# Substitutions in a minibinder against a fasciclin domain protein

The target is a fasciclin domain-containing protein from Sphingomonadales.

Target sequence: MFSKRAMAALAVPLMALTLAGCGSGAGNDAAANGTAAERPSDRTLADQLGSADGLDTVNDLARNAGLEDVLGGIGPYTIFAPTDAAFKAMGDDRISELKSDAMKAQDASLMTAHIVPGFLTTQDIENAIAANNGAVEMTTMADGKLTFSKEGGALVVTADNGAKATLTGSQTLASNGAIHPVSALLLPTEVAQAKTEQ

Starting binder: MSYKDLPFSENGEIAKQIRFFLKNGLGNFQEKPLSEEEQDLIFEYIKKKSGGDIEETRRLLREVFSALPKDRKKYLKEYKKNV

A model of the two together, with the target as the first chain:
Amino acid sequence: MFSKRAMAALAVPLMALTLAGCGSGAGNDAAANGTAAERPSDRTLADQLGSADGLDTVNDLARNAGLEDVLGGIGPYTIFAPTDAAFKAMGDDRISELKSDAMKAQDASLMTAHIVPGFLTTQDIENAIAANNGAVEMTTMADGKLTFSKEGGALVVTADNGAKATLTGSQTLASNGAIHPVSALLLPTEVAQAKTEQ
Amino acid sequence: MSYKDLPFSENGEIAKQIRFFLKNGLGNFQEKPLSEEEQDLIFEYIKKKSGGDIEETRRLLREVFSALPKDRKKYLKEYKKNV
């Protein structure tokens, strides 16, 4: 009856007992749908970002930007989260300024430039790159573009402003999305992103 | 506001979020937008299969976003059978 779909989503396509009933096989584990090898956590992006090692700055900026309800919502969203090491290039004074109440709008702009709607695992990104002749473009919640490619076996993301980062560490799969640590901000670190323009 | 506390209703906050993602979310998978008919189909599929449960709703949305890029025609047909 089913279950390439449940097998594709999980190792056990029998998660809906009414569909499988006792027809899952001759074994005694008719309810084996609960033994899937990988599952997203039942914690939201908001919770997972708050507990992630090395993502304290991006978590603080997301909270200052007022994005907790979005990241705790139904989703799915995928966050390309600059690590604390990536933020060090800005310097401590600039980071402290970004955390201030005066910078809420700028933080929202920065954060939404790192978030795409959708549930994108590392494998999904690799598959999309392969399906698109080595590079694939995605649209952020800031209506900007991120281009994904592989360089030397590493996944690379390039923003339309030219900023480039590498996906680093391990992905985190949350109940409403995914988090991918990245090596650099997808915005220029120059204060040209400040209100001095126009 | 916690999504866990919202009633799952047609005009509720959860329903609005689901419709937002059905309208806007597939572009990042290099897919054409869903028509309004396709959006309504998938919304009813999720509502029926989740039974209003929030965690099941999140799981089903993740499944839809994973499935449609792989074989849109096949999975839309399967959703239609299950509404």

Every structure and effect described here comes from computational prediction, and none has been measured.

## Binder helix 3 at target F119 and S175

Against the target, the R62Y form is predicted to perform far worse than the starting design, our first incumbent. Binder R62, on helix 3, lies against target P40, F119 and S175 and hydrogen bonds to the S175 backbone. With tyrosine there, the complex cannot be modelled reliably. A stiff ring probably cannot copy arginine's combination of a flexible stem and a hydrogen-bonding tip, so R62 stays.

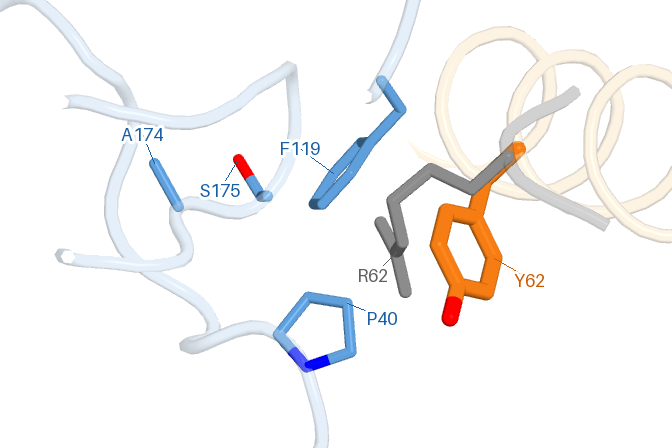
R62Y near target P40, F119, A174 and S175, with the old side chain in gray, the new one in orange and target residues in blue. Throughout, dashed lines are the polar contacts of just the one model drawn; the text goes by what most predictions agree on, which may be fewer bonds.

## Binder helix 1 along the I74 loop

Given S2D and Q17E, the mutant is expected to surpass the incumbent in binding the target. Binder position 2, in the N-terminal loop, has no lasting contact in either form. On helix 1, Q17 touches target I74 and hydrogen bonds to its backbone, while E17 keeps only the packing. The binder also shifts: its M1 and Y3 leave target D69 and G72, its F29 reaches target M138, and its F65 reaches target F119. The new seating may explain the gain, but neither substitution can be credited alone. Both carry forward.

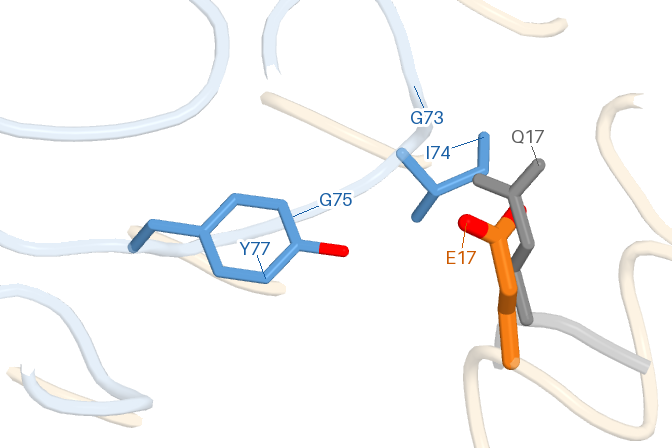
Q17E beside target G73, I74, G75 and Y77.

If we introduce I18L, the prediction is much looser binding. Binder I18, on helix 1, only grazes target I74, yet the leucine mutant has no dependable placement on the target. Such a faint contact does not explain the result. Moving the side chain's branch point might disturb the binder's own packing, but that is a guess. We keep I18.

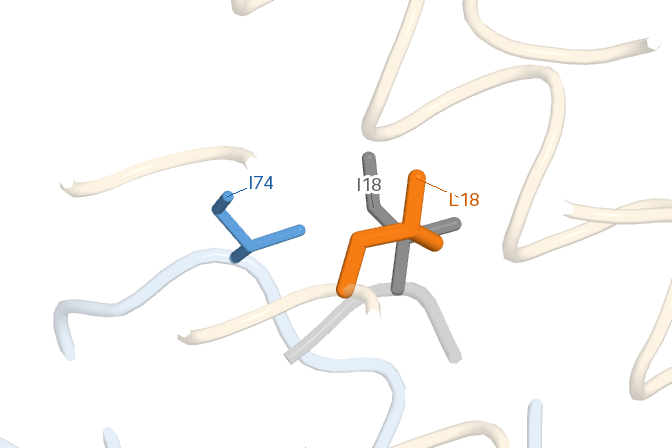
I18L next to target I74.

## The target surface from G72 to F119

The G25T, R58H, R62Y mutant binds the target far worse, going by the prediction. Binder G25, on helix 1, sits just within reach of target P117 and G118. Binder R58, on helix 3, hydrogen bonds to the backbone of target G72 and G73 and rests against I74, S175 and N176, while R62 covers the neighbouring patch. The mutant gives no trustworthy complex and is dropped. Since R62Y is already very damaging alone, we learn little about the other substitutions.

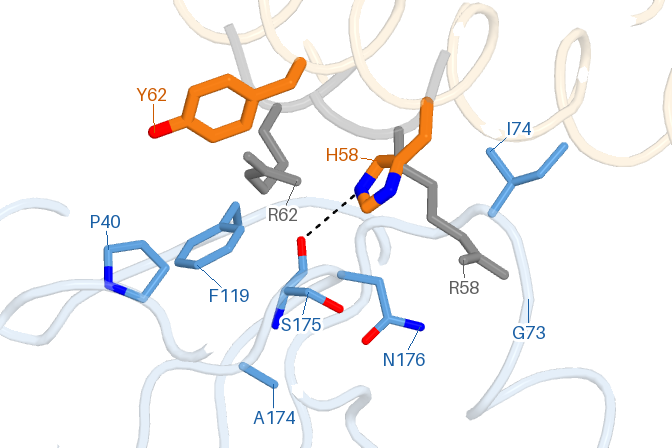
R58H and R62Y among target P40, G73, I74, F119, A174, S175 and N176.

The binder with F65Q is a stronger predicted hit than the incumbent. Binder F65, on helix 3, lies across target P76, G118 and F119. Glutamine still touches F119 and adds a hydrogen bond to its backbone, which suggests that this spot rewards a polar partner for the exposed main chain.

The pose moves too. Binder E17 now meets target G73 and hydrogen bonds to Y77, binder F21 trades target G75 and Y77 for G118, and binder F20 leaves target M141. This mutant becomes the incumbent.

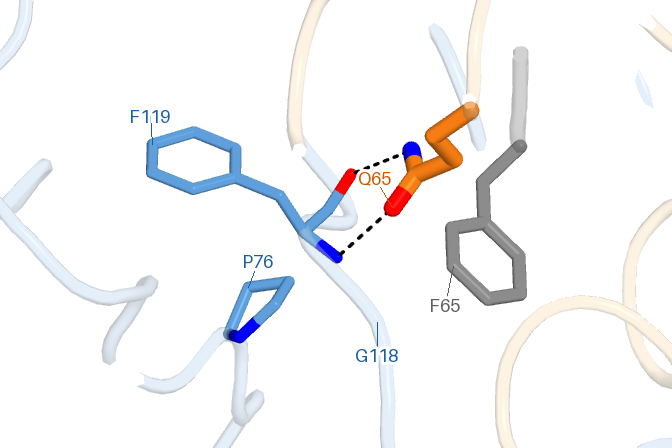
F65Q facing target P76, G118 and F119.

## Binder positions 17 and 21 around target Y77

Against the target, the F21M form is modelled as performing worse than the incumbent. Binder F21, on helix 1, touches target P76 and G118. Methionine spreads over G75, P76, Y77 and P117, and in the shifted pose binder F20, N24 and F29 pick up contacts as well. However, binder E17 loses its contact with target G73 and its hydrogen bonds to Y77 and the G75 backbone. The extra packing seems a poor exchange for those bonds, and the substitution is discarded.

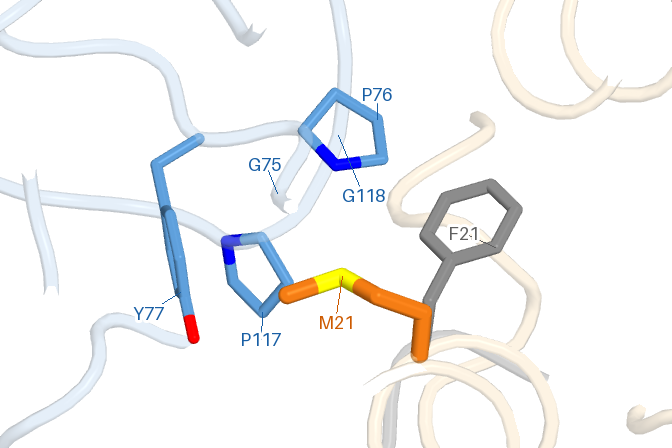
F21M with target G75, P76, Y77, P117 and G118.

Given G12S and F21N, the mutant is expected to roughly equal the incumbent in binding. Binder loop position 12 stays clear of the target either way. N21 gives up the ring's contact with target G118, but touches G75 and P76 and hydrogen bonds to the G75 backbone. Binder E17, N24 and F29 gain packing, while binder R58 loses a hydrogen bond to target S175 and binder Q65 loses its packing against F119. Gains and losses appear to cancel, and the incumbent stays.

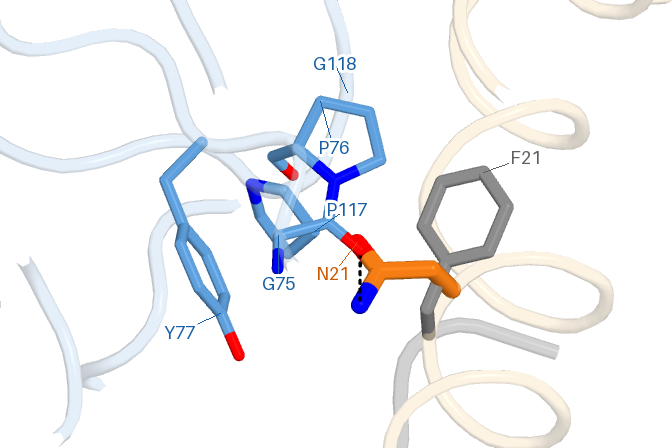
F21N alongside target G75, P76, Y77, P117 and G118.

If we introduce E17L, E63I and Y75E, we see far looser predicted binding. Binder E63 on helix 3 and binder Y75 on helix 4 have no regular target partner. Binder E17, by contrast, hydrogen bonds to target Y77 and the backbone of I74 and G75, which leucine's side chain cannot do. That loss is a plausible cause, although the other substitutions could harm the fold, and the mutant's placement is too uncertain to inspect. None is kept.

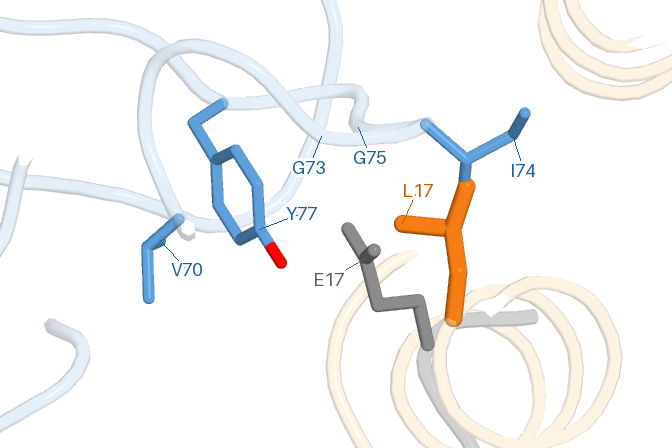
E17L near target V70, G73, I74, G75 and Y77, with the mutant laid onto the earlier design's pose.

The G12S, F21N, G27K mutant probably binds the target better, according to the modelling. S12 again makes no lasting contact. Where F21 touches target P76 and G118, N21 fits against G75, P76 and Y77, hydrogen bonding to both the G75 backbone and Y77. As the pose shifts, binder N24 meets target P117 and binder F29 reaches target F119 and D124, though binder R58 loses its hydrogen bond to S175.

G27K is the only difference from the earlier G12S, F21N mutant, so it appears to tip the balance in this background. Its contacts do not show why: glycine has no target partner, and lysine lands near the like charge of target K145. It might steady helix 1 or favor the new seating. All three substitutions enter the incumbent.

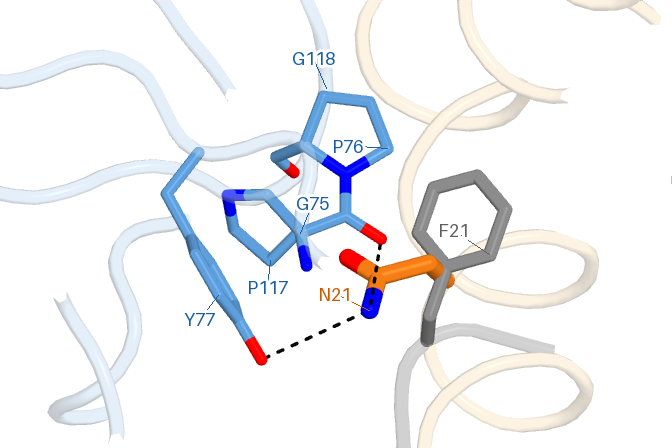
F21N set against target G75, P76, Y77, P117 and G118.

## The binder residues surrounding target I74

The binder with K4E and T57I is a predicted hit comparable to the incumbent. Binder loop position 4 makes no consistent contact with either charge. On helix 3, threonine and isoleucine at position 57 both touch target I74, so the greasier side chain finds no new partner, and binder N21 loses its packing against target Y77. Position 57 seems to accept either branched residue. The pair is not adopted.

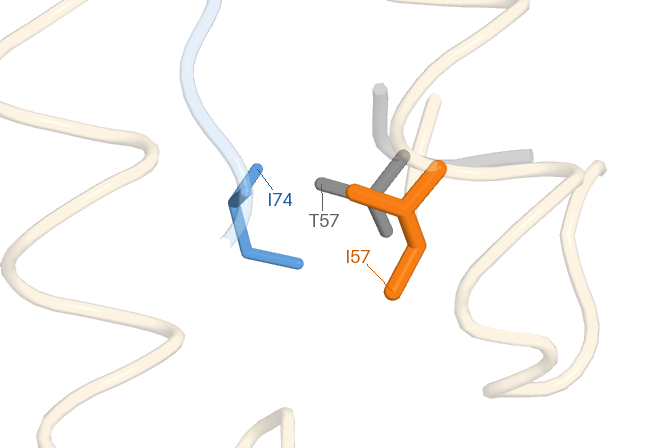
T57I beside target I74.

Against the target, the E17M, I54V form is predicted to do worse than the incumbent. Binder M17 preserves the packing against target G73 and I74, but loses glutamate's hydrogen bonds to Y77 and the I74 and G75 backbone. On helix 3, shortening binder I54 to valine leaves it scarcely reaching target I74. Either loss could matter, and their shares cannot be separated. E17 and I54 remain.

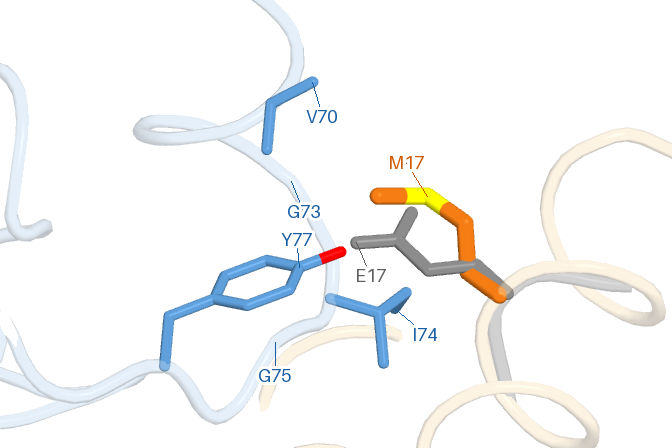
E17M amid target V70, G73, I74, G75 and Y77.

## The target-facing side of binder helix 3

Given K48L, R58V and E63T, the mutant is expected to fall far short of the incumbent in binding. Binder K48 on helix 2 and E63 on helix 3 do not engage the target steadily, whereas R58 bridges the target's G72–I74 stretch and S175–N176. Valine has neither the reach nor the side-chain hydrogen bond donors for that job, making it the likeliest culprit. No credible bound arrangement emerges to confirm this, and all three are set aside.

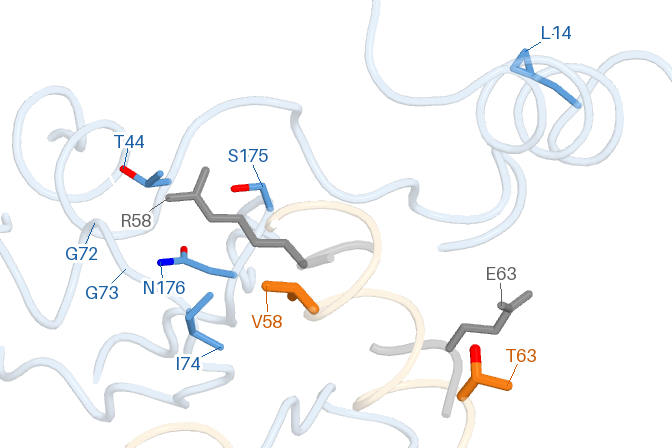
R58V and E63T with target L14, T44, G72, G73, I74, S175 and N176.

If we introduce F8Y and Q65H, predicted binding holds about steady. Binder loop position 8 stays off the interface. Q65 touches target P76 and hydrogen bonds to the F119 backbone, while histidine drops that bond and lies across P76, G118 and F119. Binder Q30 also loses touch with target V136. Histidine covers the same patch as the original phenylalanine without an evident penalty, so the backbone bond is apparently not the only way to satisfy this site. The incumbent is unchanged.

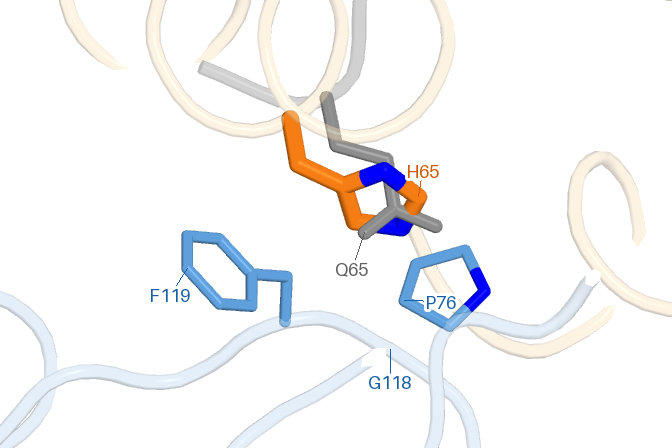
Q65H over target P76, G118 and F119.

The R58K mutant binds the target far worse, by the computed estimate. Binder K58 keeps the positive charge and the contact with target I74, but loses the hydrogen bonds to the G72 and G73 backbone and the packing against S175 and N176. Binder E17 also leaves target G73, and binder F29 leaves F119 and D124. This single substitution suggests that charge is not enough: arginine's broad, flat guanidinium can donate to neighbouring carbonyls in a way that lysine here does not. R58 is retained.

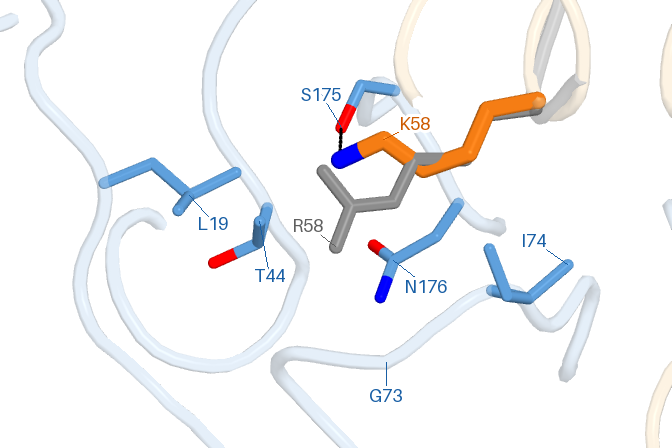
R58K near target L19, T44, G73, I74, S175 and N176, with the old binder laid onto the new pose.

The binder with D53H is a comparable hit to the incumbent in the prediction. Binder position 53 lies in the loop leading into helix 3, and neither residue holds a contact with the target. That fits the neutral outcome, and D53 stays.

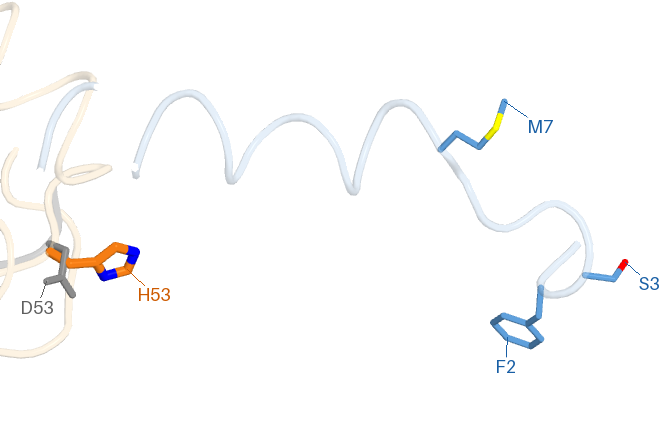
D53H shown with target F2, S3 and M7.

## What the predictions favor at this interface

The best design carries S2D, G12S, Q17E, F21N, G27K and F65Q. It is predicted to bind far better than the start, with a confidently modelled interface.

Final binder: MDYKDLPFSENSEIAKEIRFNLKNGLKNFQEKPLSEEEQDLIFEYIKKKSGGDIEETRRLLREVQSALPKDRKKYLKEYKKNV

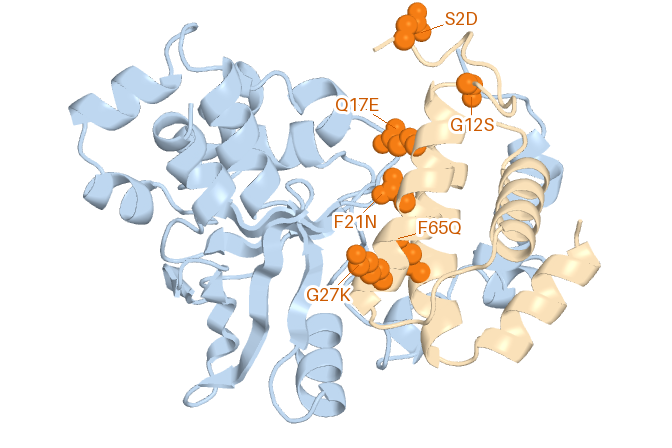
The whole final complex, with the target in pale blue, the binder in pale orange and side chains that differ from the start as orange spheres.

The predictions favor a binder that surrounds the target's I74 side chain and supplies hydrogen bonds to the exposed backbone nearby. Arginine is preferred at binder position 58, for target G72 and G73, and at 62, for target S175. Every mutant replacing either fares far worse, even with lysine at 58.

On helix 1, the favored pairing is E17 with N21, polar side chains that bond to target Y77 and the I74–G75 backbone. The gain with N21 appears only alongside K27. At binder position 65, glutamine is preferred to phenylalanine, and histidine looks about as good.

Binder I14, I54 and T57 provide the packing around target I74, with isoleucine apparently tolerated at 57. Binder N28 bonds to the backbone of target P117 and T139, and binder F29 covers target F119, L120 and D124, although neither position is varied here.

Beyond replacing the arginines, the predictions argue against methionine at 21, leucine at 18 and, less certainly because other substitutions accompany them, nonpolar residues at 17 and valine at 54.